Q: The target is an Fe2+/Zn2+ uptake regulation protein from Saccharibacillus: MISVEEQLKSMKQQMISKGYKSTIQREATMRVLLEHERDHMSAEDVYMRVKTRFPEIGLATVYRTLELLTELHLVEKMNFGDGVARFDLRSEDHEHMHHHMICSICGEVEEIQDDWLSELEQRVKREYGFNVSDHRLDFIGTFSSCKHGDCHRHRENAS

The starting design is a 93-residue minibinder: GRRELLEFFTELFAEQLKKKYKKEGLDIEVTEEDKREILEIFKKMTRDDIYRAFAVYDPDSENGPKYPEYYKRKMDPELAERIKAVVERIVNR

Folding the sequences together gives this model.
Amino acid sequence: MISVEEQLKSMKQQMISKGYKSTIQREATMRVLLEHERDHMSAEDVYMRVKTRFPEIGLATVYRTLELLTELHLVEKMNFGDGVARFDLRSEDHEHMHHHMICSICGEVEEIQDDWLSELEQRVKREYGFNVSDHRLDFIGTFSSCKHGDCHRHRENAS
Amino acid sequence: GRRELLEFFTELFAEQLKKKYKKEGLDIEVTEEDKREILEIFKKMTRDDIYRAFAVYDPDSENGPKYPEYYKRKMDPELAERIKAVVERIVNR
């Protein structure tokens, strides 16, 4: 098991090896990503968490860092159909969860911890001779707390 | 909600402008009318273009890997012109 500090050191070394400085601001952004794995955060989500520890940081600094990390393939930039980019660390061992629920009202994304498609993948391999290397299953809908254009999940966290 | 988020971006952008121009020796004022204009522009922007506007007017742009011109070129040109016009009016007041 690799600690956050060990993973941070690895990310910093990879950035430095590509010719980029590991500033304290970039380190702060990387730390938030490491501490909030699987949270599918937007740039402003990351910014608000970094700002609690580093009040002087700007949104632009966070955004530019996320872009850089994406270009370096240390972070995956995802869009779940709502037009808002979300950022997660790339896993070298490809143990990403493949199932998400996306609220069509507020854009909240939650991961389903189980891989429900293993049997389907086996069937695809058998019936079509296709070796499945990866899949993703997203459910588009609304959480029970989000009805008729009103989503209490977002209000609980944002107000 | 989305309106509250855009208002948050607007206030944050106004604060960023004050910091940027303070570093250049200017004490600018961003009025409530100015903020209303910025908000109306942000309502028409994609989220990425809002982030790019922050990058263009970043007081710490020399610390980034890309120059402001890079971000300006990626924005919707009409909206980039509108936000530029508002900022220039604020600065030249």
């Amino acid at each position: 098991m690799i600690s956050v500090e060990e993973q941070l050191k690895s990310m910093k070394q990879q950035m430095i090896s590509k010719g980029y400085k590991s500033t304290i601001q970039r380190e702060a952004t990387m730390r938030v990503l490491l501490e909030h794995e699987r949270d599918h955060m937007s740039a402003e989500d990351v910014y608000m968490r970094v700002k609690t520890r580093f009040p002087e940081i700007g949104l632009a600094t966070v955004y530019r860092t996320l872009e850089l990390l994406t270009e370096l393939h240390l972070v995956e930039k995802m869009n779940f159909g709502d037009g808002v980019a979300r950022f997660d660390l790339r896993s070298e061992d490809h143990e990403h969860m493949h199932h998400h629920m996306i609220c069509s009202i507020c854009g909240e994304v939650e991961e389903i911890q189980d891989d429900w498609l293993s049997e389907l993948e086996q069937r695809v391999k058998r019936e079509y001779g296709f070796n499945v290397s990866d899949h993703r299953l997203d459910f588009i809908g609304t959480f029970s707390s989000c009805k008729h254009g009103d989503c209490h999940r977002h209000r609980e966290n944002a107000s | 909600g989305r309106r509250e988020l855009l208002e948050f971006f607007t206030e944050l952008f106004a604060e960023q402008l004050k910091k940027k121009y303070k570093k250049e020796g200017l004490d600018i004022e961003v009025t409530e009318e100015d903020k209303r204009e910025i908000l109306e522009i942000f309502k028409k922007m994609t989220r990425d273009d809002i982030y790019r506007a922050f990058a263009v007017y970043d007081p710490d742009s020399e610390n980034g890997p890309k120059y402001p011109e890079y971000y300006k070129r990626k924005m919707d040109p009409e909206l980039a012109e509108r936000i530029k016009a508002v900022v220039e009016r604020i600065v030249n007041r």

Where do they meet?

A: Mostly on target helices, where Y47, M48, L59, A60 and Y63 offer packing surfaces among the charged E44, E56, R64 and E71. All structures and binding outcomes here are computed predictions rather than measurements. Each variant is made from, and compared with, the best binder so far, called the reference.

Q: Should I expect K19Y, R47Q and R52K together to boost binding? Binder K19 forms a salt bridge with target E56, R47 pairs with target E44 and rests on V84, and R52 grazes target Y63.

A: No, expect a steep decline. No reliable pose emerges. Losing both salt bridges may be responsible, but the replacements cannot be judged separately.

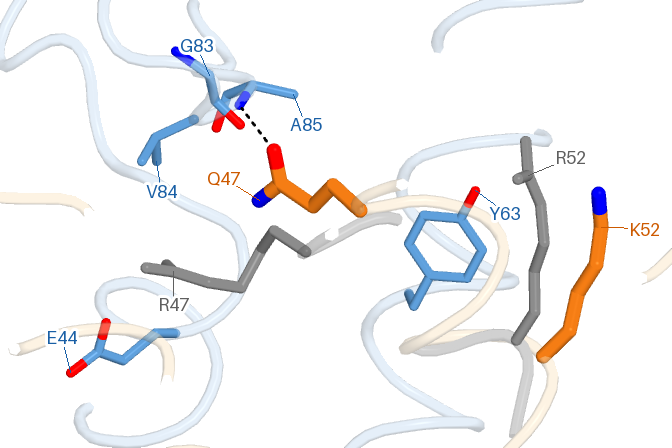
R47Q and R52K near target E44, Y63 and V84, with old side chains gray, new ones orange and target residues blue. Each close-up shows one of several predicted models, with close polar atoms joined by dashes; the description keeps to bonds found in a majority of the models.

Q: Explain briefly how L12F changes binding. This helix 1 leucine lies against target Y47 and L59.

A: It is predicted to erode binding severely, leaving the binder's placement uncertain. A rigid ring may not fit the space that leucine fills.

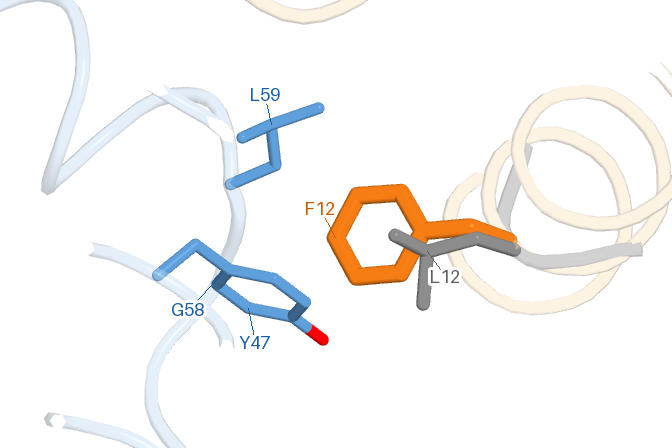
L12F laid onto the earlier pose, beside target Y47 and L59.

Q: Is Y70F, in helix 4, likely to strengthen binding? The tyrosine only brushes target E71.

A: No, it probably weakens it greatly, with no dependable pose predicted. Only a hydroxyl is removed, and that faint contact doesn't explain the loss.

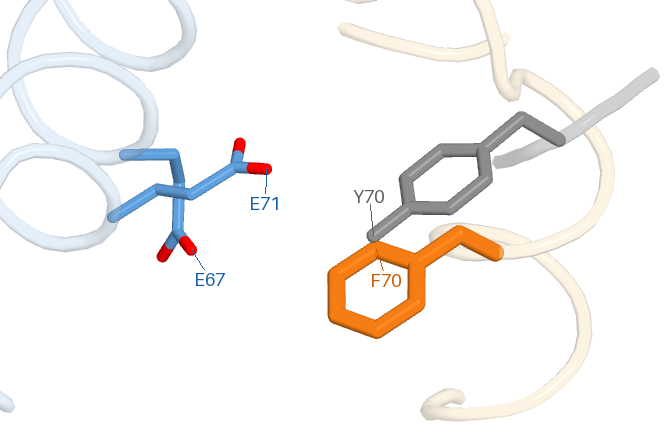
Y70F near target E67 and E71.

Q: Should I expect a boost from L12K, G64Q and Y70N? Binder L12 meets target Y47 and L59, while G64 and Y70 skim target R64 and E71, respectively.

A: No, expect a large decline and an unresolved pose. Putting a charge on a hydrophobic patch is a plausible cause, though either other replacement could contribute.

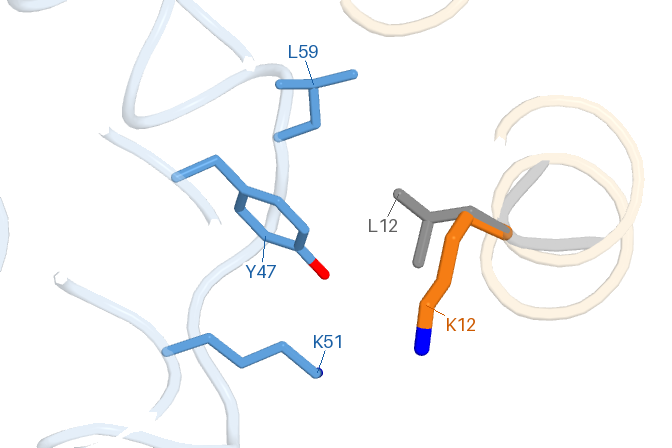
L12K laid onto the earlier pose, beside target Y47, K51 and L59.

Q: How does F54K change binding? This helix 3 ring covers target L59 and A60.

A: It sharply erodes predicted binding, and no convincing pose remains. Those nonpolar side chains presumably offer nothing to compensate lysine's charge.

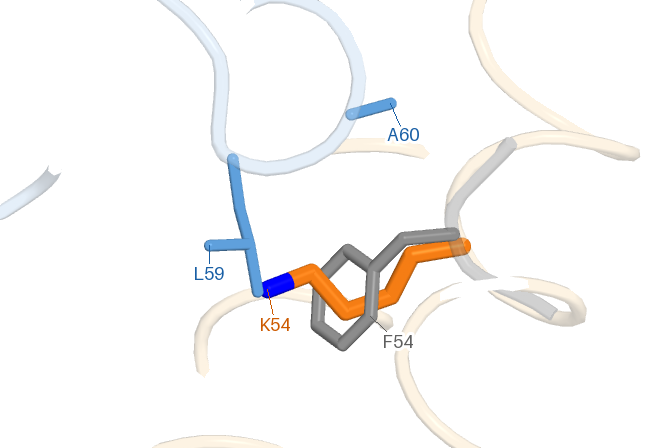
F54K laid onto the earlier pose, beside target L59 and A60.

Q: Are R47N, F54M and D58Q likely to strengthen binding? Binder R47 contacts target E44 and V84, and F54 contacts target L59 and A60. Loop residue D58 rests on target A60 and forms a salt bridge with R64.

A: No, they are expected to weaken it greatly. The pose is uncertain, perhaps because salt bridges and an aromatic ring disappear together. The starting design remains the reference.

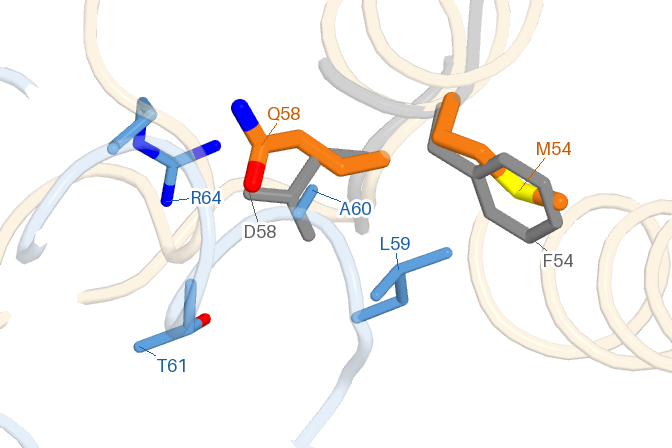
D58Q and F54M laid onto the earlier pose, beside target L59, A60 and R64.

Q: Should I expect A55V to boost binding? This helix 3 alanine just reaches target A60 and R64.

A: Yes, a boost is predicted, and this variant becomes the reference. Valine nestles against target A60, Y63 and R64. Its extra methyl groups seem to fill spare room, outweighing the loss of binder K66's salt bridge with target E71.

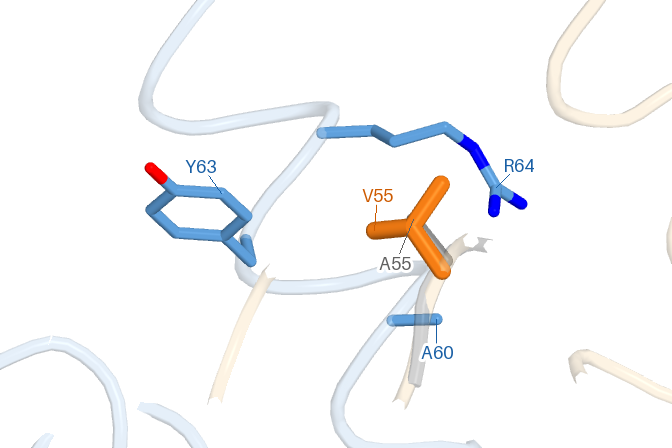
A55V among target A60, Y63 and R64.

Q: Explain how F9L, P65E and Y70E change binding. Binder F9 leans on target E44 and L59, while P65 and Y70 have no consistent target contact in this reference.

A: They leave predicted binding about as is and are not kept. L9 only grazes target L59, E65 brushes target R64, and E70 finds no lasting partner. Binder D48 gains a hydrogen bond to target Y63, possibly offsetting the reduced packing.

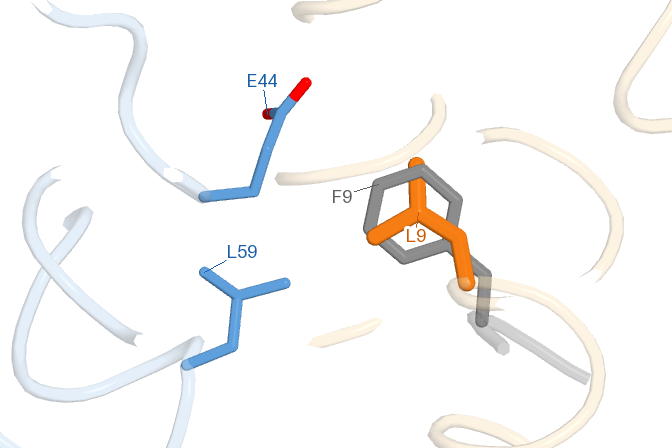
F9L beside target E44 and L59.

Q: Is F8M, in helix 1, likely to strengthen binding? The ring currently makes only glancing contact with target Y47.

A: No, the prediction is roughly neutral, so F8 stays. Methionine lightly touches target M48. Binder F54 gains packing against target A60, while binder L12 loses it against target L59. Position 8 seems to bear little load.

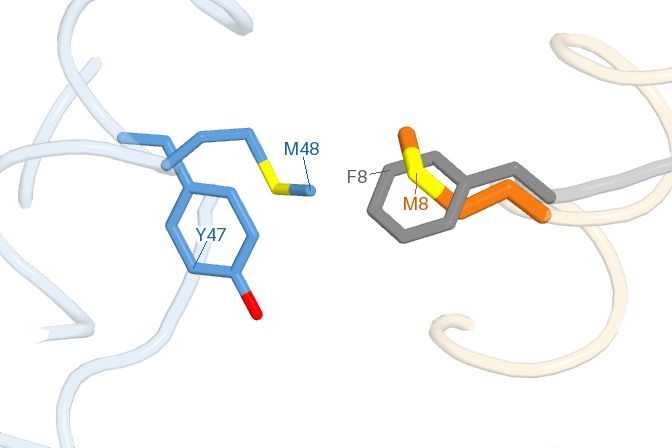
F8M beside target Y47 and M48.

Q: Should I expect a boost from F9N, which removes the ring lying against target E44 and L59?

A: No, expect little change, so the reference stands. Asparagine hydrogen-bonds to target E44. Binder L5 and F8 settle against target V84 and E44, respectively, and binder D48 hydrogen-bonds to target Y63. These contacts may compensate for the missing ring.

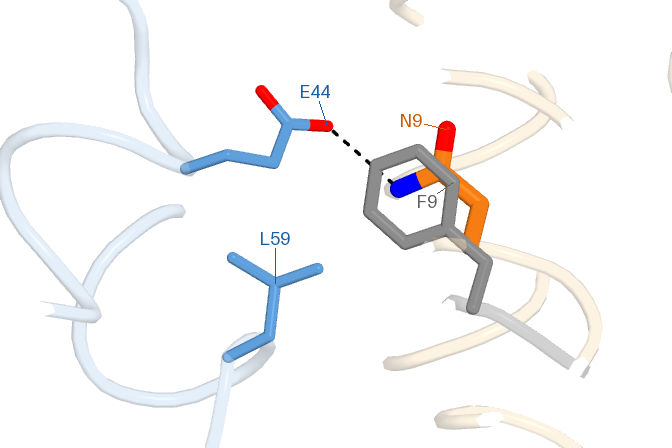
F9N beside target E44 and L59.

Q: How does V55I change binding? The valine sits against target A60, Y63 and R64.

A: It erodes modelled binding, so valine stays. Isoleucine touches the same residues, binder D48 gains a hydrogen bond to target Y63, and binder Y51 gains packing against target L59. The contacts don't explain the decline, though the extra carbon may crowd a small space.

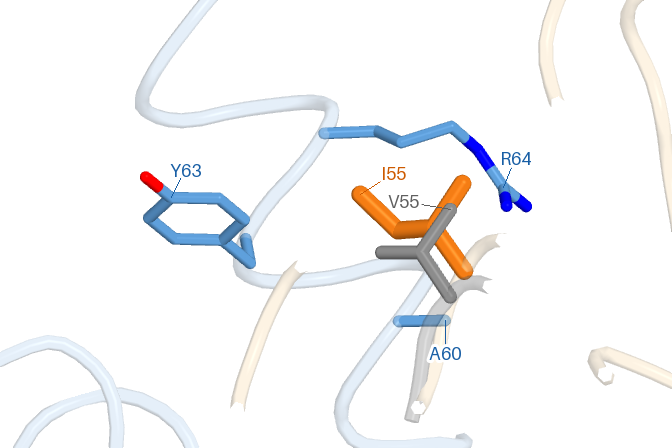
V55I among target A60, Y63 and R64.

Q: Are K44E, D48E and Y67M likely to strengthen binding? Binder K44 and Y67 lack stable target contacts, while D48, in helix 3, skims target Y63, K77 and A85.

A: Yes, stronger binding is predicted, and all three enter the reference. Binder E48 packs against and hydrogen-bonds to target Y63 and forms a salt bridge with target K77, despite the like charge of target E67 nearby. Binder S61 gains a backbone hydrogen bond with target R64, and binder K66 pairs with target E71 again.

Glutamate's longer reach is a plausible cause, since the other new side chains stay off the interface, but its effect is not isolated.

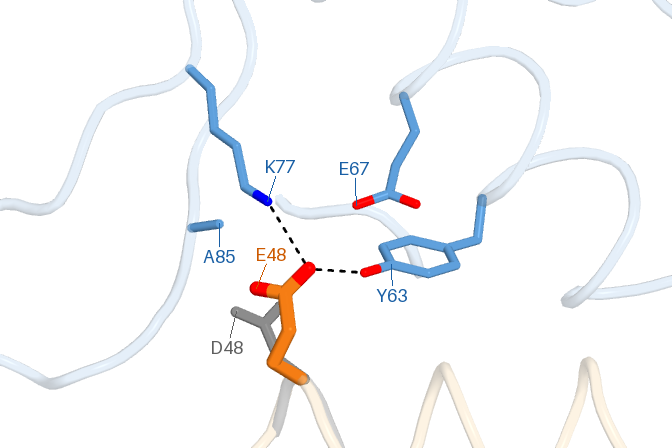
D48E near target Y63, E67, K77 and A85.

Q: Should I expect Y51M to boost binding? This helix 3 tyrosine rests on target A43 and Y63 and hydrogen-bonds to target E44.

A: No, expect a decline, so tyrosine stays. Methionine contacts target L59 and Y63 without that hydrogen bond, and target R64 loses its backbone bond with binder S61 and its packing with binder Y71. The site appears to prefer a ring with a polar tip.

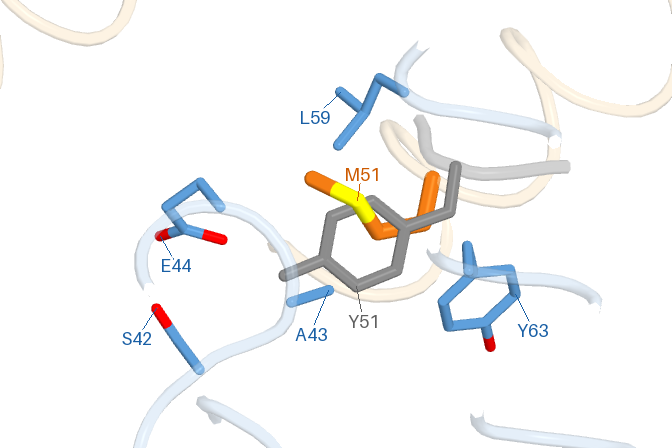
Y51M among target A43, E44, L59 and Y63.

Q: Explain how D60K changes binding. This loop aspartate only just touches target R64.

A: It is predicted to erode binding severely and is dropped. The pose shifts, and lysine finds no steady partner. Binder L12 and E48 lose their packing against target L59 and Y63, respectively, and binder S61 loses its bond with target R64. Reversing the charge near that arginine may repel it or reshape the loop.

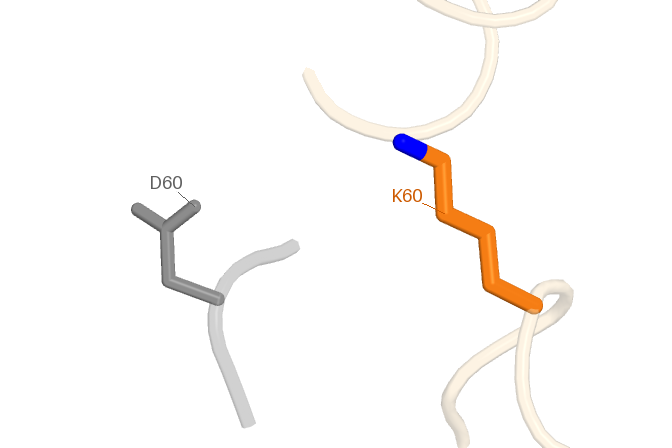
D60K with the old binder laid onto the new pose and no target residue close enough to draw.

Q: Are G1S, I41L and N63L likely to strengthen binding? Binder G1 and I41 make no sustained target contact, and loop residue N63 grazes target R64.

A: No, they are expected to weaken it and are not kept. L63 still grazes target R64, and binder F54 gains packing against target A60. However, binder S61 and K66 lose their bonds with target R64 and E71. A disturbed loop could explain this, though no single replacement can be blamed.

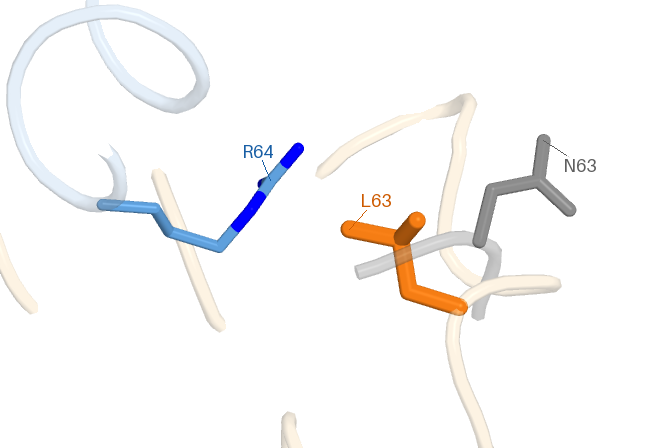
N63L beside target R64.

Q: Which design comes out best overall?

A: The one carrying K44E, D48E, A55V and Y67M, predicted to be far better than the start and to have a well-defined interface: GRRELLEFFTELFAEQLKKKYKKEGLDIEVTEEDKREILEIFKEMTREDIYRAFVVYDPDSENGPKMPEYYKRKMDPELAERIKAVVERIVNR

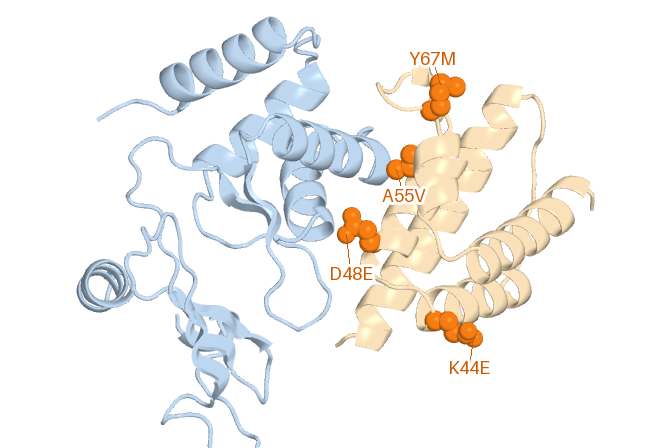
The final complex, with the target pale blue, the binder pale orange and side chains that differ from the start as orange spheres.

Q: What does this target want from a binder?

A: The predictions favor closely sized packing residues: leucine at binder position 12 against target Y47 and L59, phenylalanine at 54 against target L59, and valine at 55 against target A60, Y63 and R64. Tyrosine at 51 supplies both packing and a hydrogen bond to target E44.

Around these, the favored design pairs binder R47, E48, D58 and K66 with target E44, K77, R64 and E71, respectively, although none of those binder residues is replaced alone. Binder positions 8 and 9 appear more tolerant.

The predictions argue against extra bulk at 12 or beyond valine at 55, methionine at 51, and lysine at 54 or 60. They also suggest caution with the loop beside target R64 and with Y70F, since a faint contact doesn't guarantee a harmless replacement.